# Designing a minibinder for a ChsH2 zinc ribbon domain

How does a small protein grip a surface made largely of β-strands? This site, on a bacterial ChsH2 rubredoxin-like zinc ribbon domain-containing protein, mixes greasy side chains with hydroxyls, charges and backbone groups. A binder has to cover the greasy parts without stranding the polar ones away from water.

The target sequence: MIDFSMYELKEPKISAYRCESCGTLYYPAPMVCKTCNCRRDPVTDRGWEKFDLEGPCTLLSWTRLWNLPEGYTKKNMLFGIVEFENGLRASGQLEVDEPKTGMKLVSTVVESDERPGNPVKVFVFKQ

The starting design, a 79-residue minibinder: GIEYELFPAYFDSKYNLLIFAAIPEGTDPEESFFLIGFLDKDGKLFVSAQEVKNGKIVKEKFKNIQVKDLDEALELLNQ

Backbone model:
């Protein structure tokens, strides 16, 4: 069984991190700052500032997946890679009619119940 | 070589659609891949890696390859 617990969203928000020693931003949270080699203690986060990764972003790339598992309510789903104004990047589900590279979007976190009775929390990018 | 960082895009642990973005560290985001994984009924993980520009697959580095975990998928992506 594959353990994706480090990627599971527990709350309706996504946290990014700033190394307080050098100011480098990260998402997802690293164990070691690549700029200054400061270690992050995943229990305390001492020396690291946590902040919400949300708001305006720009679409960098996207794909449409047609071959969804049985039981899903949709015939296909859109997924994207975005860049936020602070330079951090993330990926998630895309909720637009006609995706286009360079498109301005706004991120949110939702519970996606594309398969009834099995909700998951995801970034969703909308116009 | 290019090193990739995985970003979760979608995770369904029960029927087992797993999508990550593989984004190159410190380089052009246009070289990113979508890593698309599913578990079959026997719990075997199969992954594909495809680069998409403007809605078209421009490179499919591998398709439906059985791997034991995401580390093996990253090794395939780095070849």
């Amino acid at each position: 069984m594959i353990d994706f617990s480090m990627y599971e969203l527990k709350e309706p928000k996504i946290s990014a991190y700033r190394c307080e020693s050098c100011g480098t931003l990260y998402y997802p949270a690293p164990m070691v700052c690549k700029t200054c080699n400061c270690r992050r203690d995943p229990v305390t986060d001492r020396g690291w500032e946590k902040f919400d990764l949300e708001g305006p972003c720009t679409l960098l790339s996207w794909t449409r997946l047609w071959n969804l598992p049985e039981g899903y309510t949709k015939k296909n789903m859109l997924f994207g890679i975005v860049e936020f104004e602070n330079g951090l990047r993330a990926s998630g589900q895309l909720e637009v009619d006609e995706p286009k590279t360079g498109m301005k979007l706004v991120s949110t976190v939702v519970e996606s119940d594309e398969r009834p009775g099995n909700p998951v929390k995801v970034f969703v990018f909308k116009q | 070589g290019i090193e990739y960082e995985l970003f979760p895009a979608y995770f369904d642990s029960k029927y087992n659609l797993l999508i990550f973005a593989a984004i190159p560290e410190g380089t052009d985001p246009e070289e990113s891949f979508f890593l698309i994984g599913f578990l079959d009924k026997d719990g075997k993980l199969f992954v594909s890696a495809q680069e998409v520009k403007n809605g078209k697959i421009v490179k499919e580095k591998f398709k439906n390859i059985q791997v034991k975990d995401l580390d093996e998928a990253l090794e395939l992506l780095n070849q």

All structures and binding outcomes here were computed, with a model's interface score standing in for measurement. Each mutant carried one swap, chosen by a script, and was compared with the parent, the best design up to that point.

## 1. Phe7Met

Swapping Phe7 for Met left predicted affinity about the same, so the parent stayed. In the binder's first strand, Phe7 lay against the target's Tyr27, Pro28, Arg89 and Ala90. Methionine kept only the last two. A flexible nonpolar chain apparently filled the spot about as well as a ring.

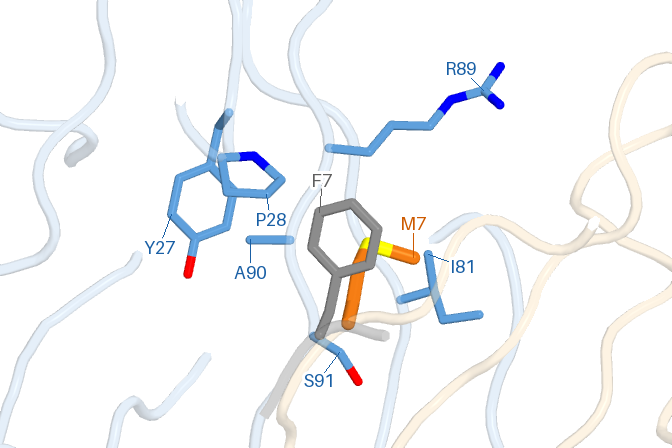
Phe7Met near target Tyr27, Pro28, Arg89 and Ala90, with the old side chain gray, the new one orange and the target's residues blue. Only one of the repeated predictions is pictured each time, with dashes for its possible hydrogen bonds; the discussion ignores those that don't recur across predictions.

## 2. Phe34His

The Phe34His mutant was far inferior by the score and was discarded. Phe34, in the binder's third strand, had covered the target's Trp62, Thr63, Phe79, Gly80 and Ile81. With histidine, the model could not place the binder confidently, so there were no new contacts to read. A smaller, more polar ring was probably a poor match for this largely hydrophobic patch.

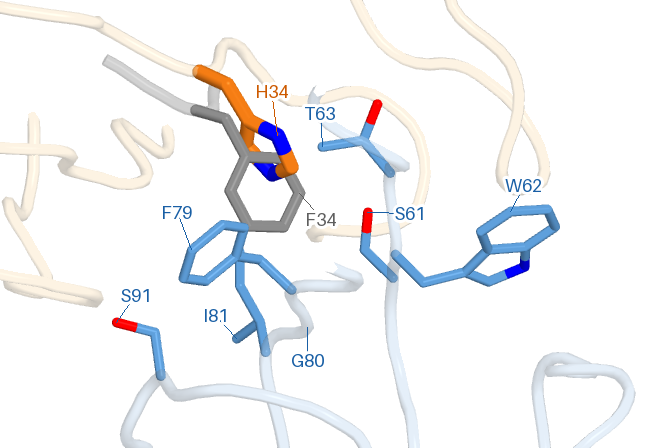
Phe34His beside target Trp62, Thr63, Phe79, Gly80 and Ile81.

## 3. Tyr10Phe

Tyr10Phe raised predicted affinity and became the parent. The first-strand tyrosine had hydrogen-bonded to the target's Tyr72 and touched Met77, Phe79, Val120 and Val122. Phenylalanine gave up that bond, kept Met77 and Phe79, and reached Gln93.

Next door, the binder's Phe11 took over both valines and gained a backbone hydrogen bond to target Ser112. Removing the hydroxyl may have let this stretch of strand settle better, outweighing the contacts lost with the target's Arg115 and Asn118.

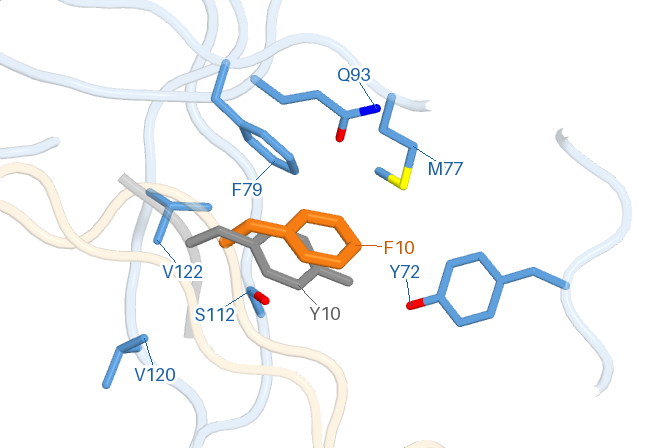
Tyr10Phe among target Tyr72, Met77, Phe79, Gln93, Val120 and Val122.

## 4. Leu17Lys

Predicted affinity fell sharply with Leu17Lys, and the swap was dropped. Leu17, in the binder's second strand, had rested on target Pro69. Lysine only grazed Tyr72, the binder shifted, and its Phe11 lost the bond to target Ser112. A charged group was likely unwelcome where a compact hydrophobic side chain had met the loop.

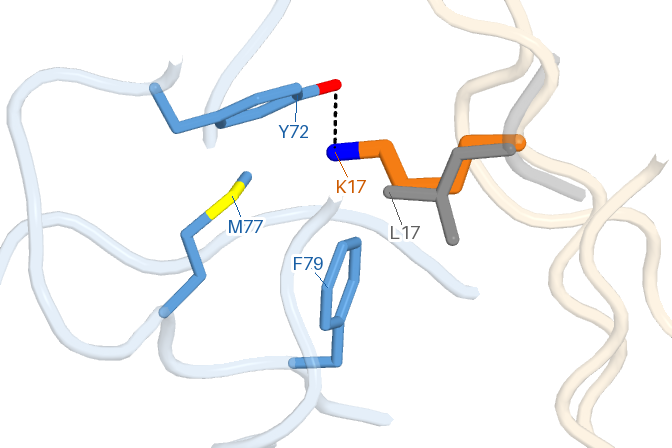
Leu17Lys near target Tyr72, Met77 and Phe79, with the old binder laid onto the new pose.

## 5. Ile19Val

Ile19Val was level with the parent by the score and was not adopted. Both side chains reached from the binder's second strand to target Phe79. Valine is one carbon shorter but still branched, hydrophobic and comfortable in a strand, which seemed to be enough.

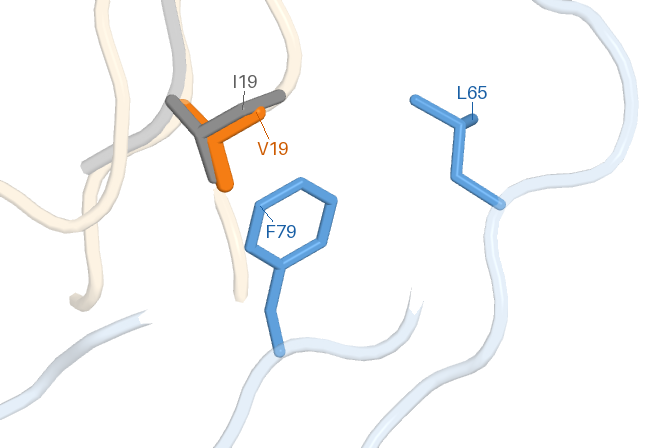
Ile19Val beside target Leu65 and Phe79.

## 6. Ile19Pro

With Ile19Pro, predicted affinity was much lower, and the parent stood. Proline still touched target Phe79, but the binder moved: its Phe10 left Phe79, and its Phe7 left Tyr27 and Pro28. Since valine was tolerated, the backbone was the likelier problem. Proline lacks an amide hydrogen and restricts the chain's geometry, both awkward in a strand.

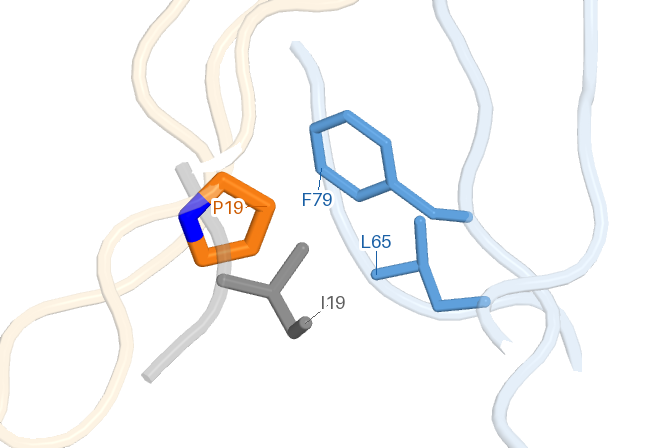
Ile19Pro beside target Leu65 and Phe79.

## 7. Ile23Leu

The score rated Ile23Leu inferior, so isoleucine stayed. Either residue, in the binder's second strand, met target Ile81. Elsewhere, the binder gained backbone hydrogen bonds to Ser91 while its Phe11 lost Ser112 and Val122. The local contacts did not explain the decline, though leucine's different branching may have nudged the sheet.

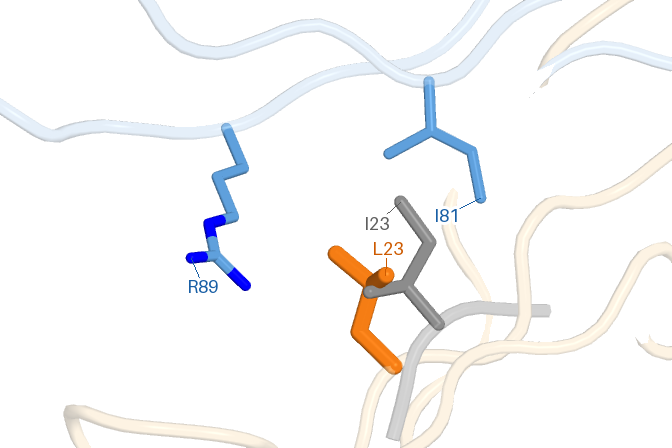
Ile23Leu near target Ile81 and Arg89.

## 8. Gln50Asp

Gln50Asp lowered predicted affinity and was set aside. Gln50, in the binder's fourth strand, had only brushed target Thr63 in the parent, and aspartate made no lasting contact. So little was lost locally that the cause was unclear. Aspartate's short reach, charge and weak preference for strands could each have contributed.

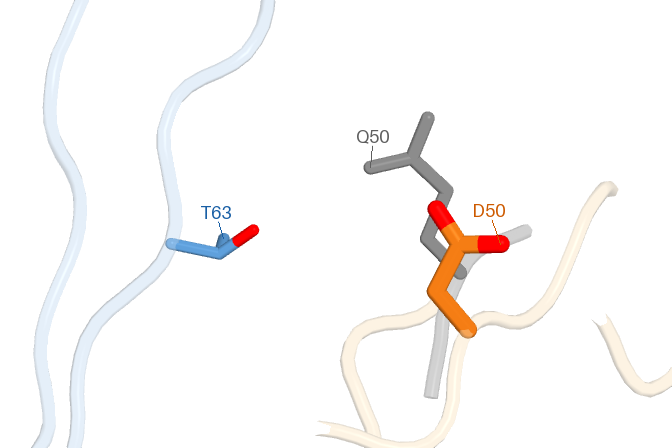
Gln50Asp near target Thr63.

## 9. Ala21Ser

Ala21Ser proved inferior by the score and was not kept. The second-strand alanine had touched target Ile81. Serine preserved that contact and added a hydrogen bond to Ser91, but the binder's Phe11 lost Ser112 and Val120. Burying a hydroxyl costs its bonds to water, and one new partner may not have repaid that.

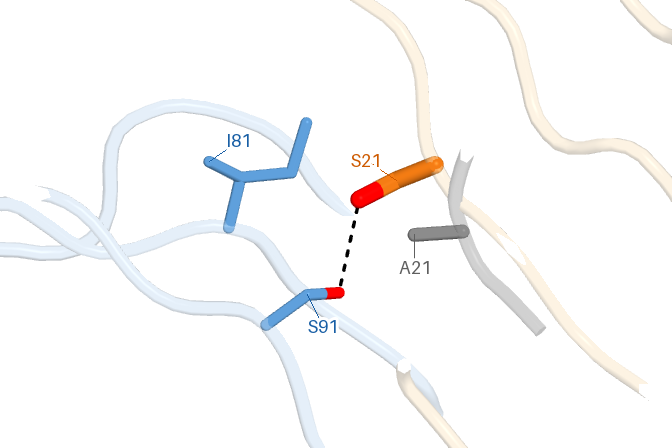
Ala21Ser beside target Ile81 and Ser91.

## 10. Leu39Tyr

Predicted affinity hardly moved with Leu39Tyr, leaving the parent in place. Leu39, in the binder's third strand, had skimmed target Arg115, and tyrosine found no steady partner. The binder shifted, gaining a salt bridge from its Glu5 to target Arg89 while its Phe7 lost Tyr27 and Pro28. Position 39 itself seemed peripheral.

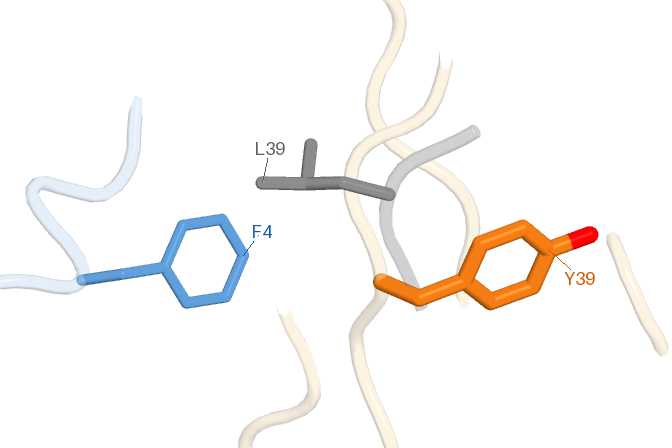
Leu39Tyr with target Phe4, the old binder laid onto the new pose.

## 11. Phe11His

The Phe11His mutant had lower predicted affinity and was discarded. From the binder's first strand, Phe11 had contacted the target's Ser112, Glu114, Val120 and Val122, with its backbone bonded to Ser112. Histidine lost all of these and met target Glu8 instead. The more polar ring was probably less suited to the two valines, and the backbone bond may have depended on that packing.

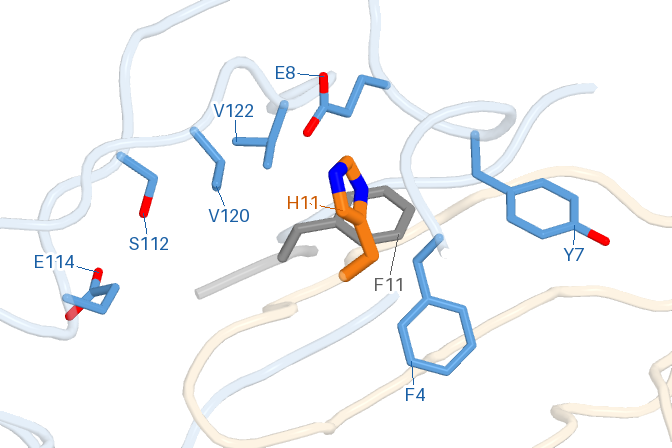
Phe11His with target Glu8, Ser112, Glu114, Val120 and Val122.

## 12. Phe34Tyr

By the score, Phe34Tyr roughly tied with the parent, which was retained. Tyrosine kept all of phenylalanine's contacts and added hydrogen bonds to target Ser61 and the backbone of Ser61 and Trp62. Meanwhile, the binder's Phe11 lost its bond to Ser112. Unlike histidine, tyrosine preserved the benzene ring, and its well-partnered hydroxyl seemed merely to break even.

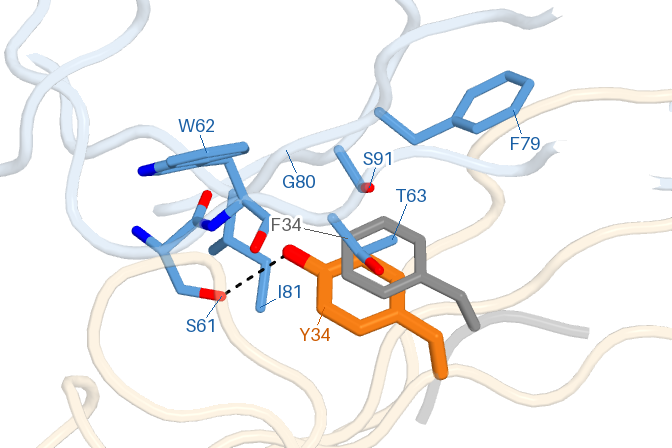
Phe34Tyr beside target Ser61, Trp62, Thr63, Phe79 and Ile81.

## 13. Phe10Met

Phe10Met came out inferior by the score, so phenylalanine remained. Methionine kept the target's Met77 and Phe79 and traded Gln93 for Tyr72. However, the binder's Phe11 lost Ser112 and both valines, and its Lys14 came close to the like charge of target Arg115. Together with the tyrosine result, this suggested that a rigid ring without a hydroxyl best positioned this strand.

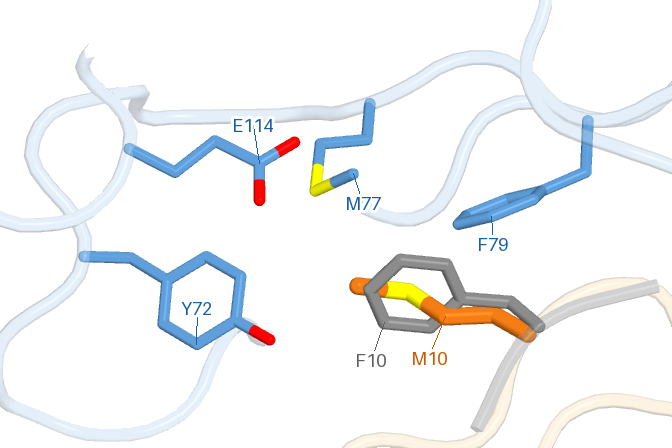
Phe10Met near target Tyr72, Met77 and Phe79, with the old binder laid onto the new pose.

## 14. Asp12Ser

Predicted affinity dropped with Asp12Ser, and aspartate was retained. In the binder's first strand, Asp12 had leaned on target Tyr72 and hydrogen-bonded to it. Serine lost both interactions and only skirted Ser112 and Asp113. A carboxylate is a good acceptor for a tyrosine hydroxyl, and the shorter, neutral serine was apparently no substitute.

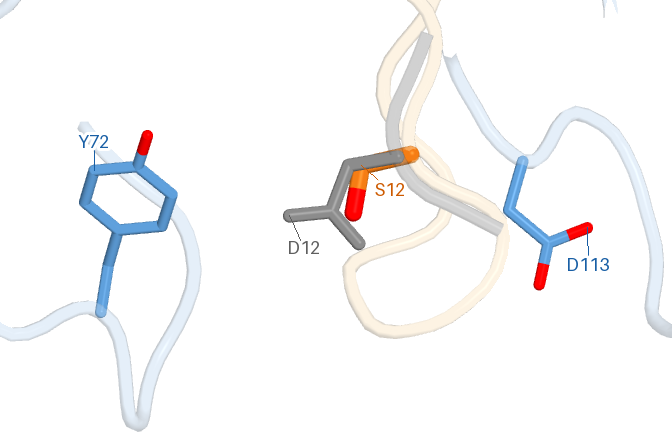
Asp12Ser near target Tyr72 and Asp113.

## 15. Ser32Trp

Ser32Trp was inferior by the score and was not carried forward. Ser32, in a binder loop, had just reached target Ile81. Tryptophan lay against Thr63 and Ile81 and hydrogen-bonded to Ser61, but the binder's Ala21 lost Ile81 and its Phe11 lost Val122. The bulky ring may have won its contacts by disturbing the fit elsewhere.

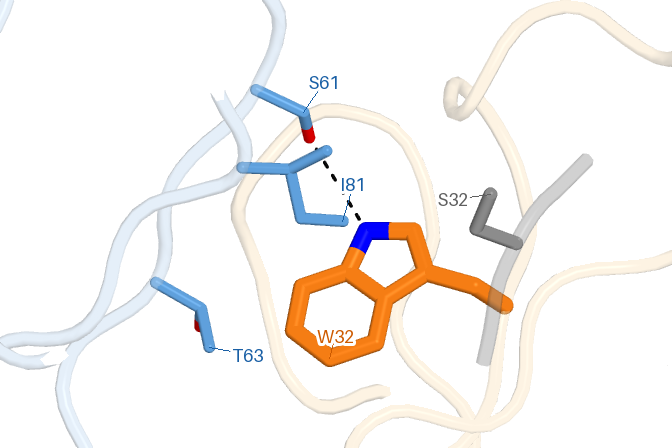
Ser32Trp beside target Ser61, Thr63 and Ile81.

## 16. Phe34Met

Phe34Met gave higher predicted affinity and became the parent. Methionine let go of the target's Trp62, Thr63, Gly80 and Ile81, kept Phe79 and picked up Leu65. Elsewhere, the binder's Ala9 reached Phe79, Ser13 met Pro116 and Leu17 met Tyr72.

Alongside the histidine and tyrosine results, this suggested that position 34 needed hydrophobic bulk but not a ring. A flexible chain may have let the surrounding interface close more comfortably.

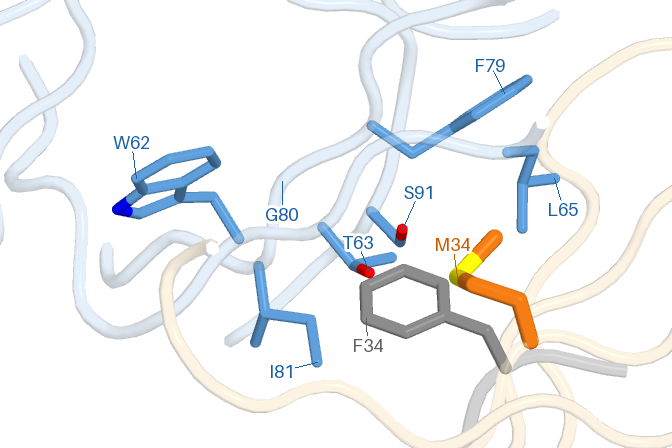
Phe34Met among target Trp62, Thr63, Leu65, Phe79 and Ile81.

## The final design

The best design carried Tyr10Phe and Phe34Met. It was far superior to the start by the score, and its interface was predicted with confidence.

The final sequence: GIEYELFPAFFDSKYNLLIFAAIPEGTDPEESFMLIGFLDKDGKLFVSAQEVKNGKIVKEKFKNIQVKDLDEALELLNQ

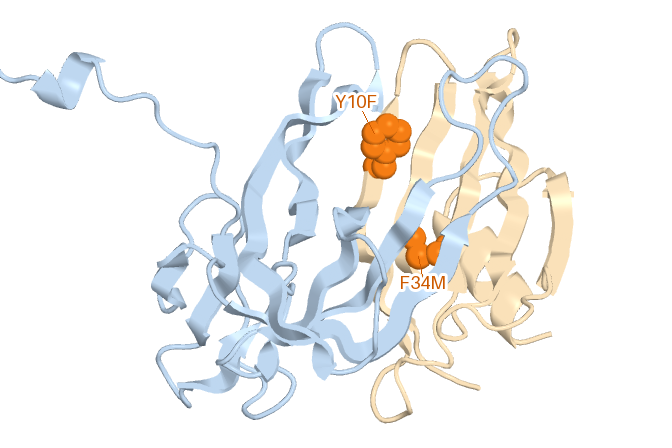
The final complex, with the target pale blue, the binder pale orange and the side chains at positions 10 and 34 as orange spheres.

## What this target wants

The predictions favored a hydrophobic center around the target's Leu65, Met77 and Phe79. On the binder, that meant Phe over Tyr or Met at position 10, Met over the tested rings at 34, and Ile or Val at 19. Around this center, they favored Phe11 against the target's Val120 and Val122, Leu17 against Pro69, Ile23 against Ile81, and a small nonpolar residue at 21. Position 7 accepted Phe or Met.

Among polar residues, the predictions preferred the binder's Asp12, bonded to target Tyr72, and Gln50, which in the final model bonded to Thr63 and the backbone of Arg64. The binder's Asn54 and Gly55 also made backbone bonds with target Trp62, though neither was varied.

The largest predicted penalties came from histidine at 34, lysine at 17 and proline at 19, arguing against polarity on the greasy patches and against disrupting a strand. Extra hydrogen bonds at 21, 32 and 34 brought no gain, so the predictions favored a good overall fit above added contacts at any one residue.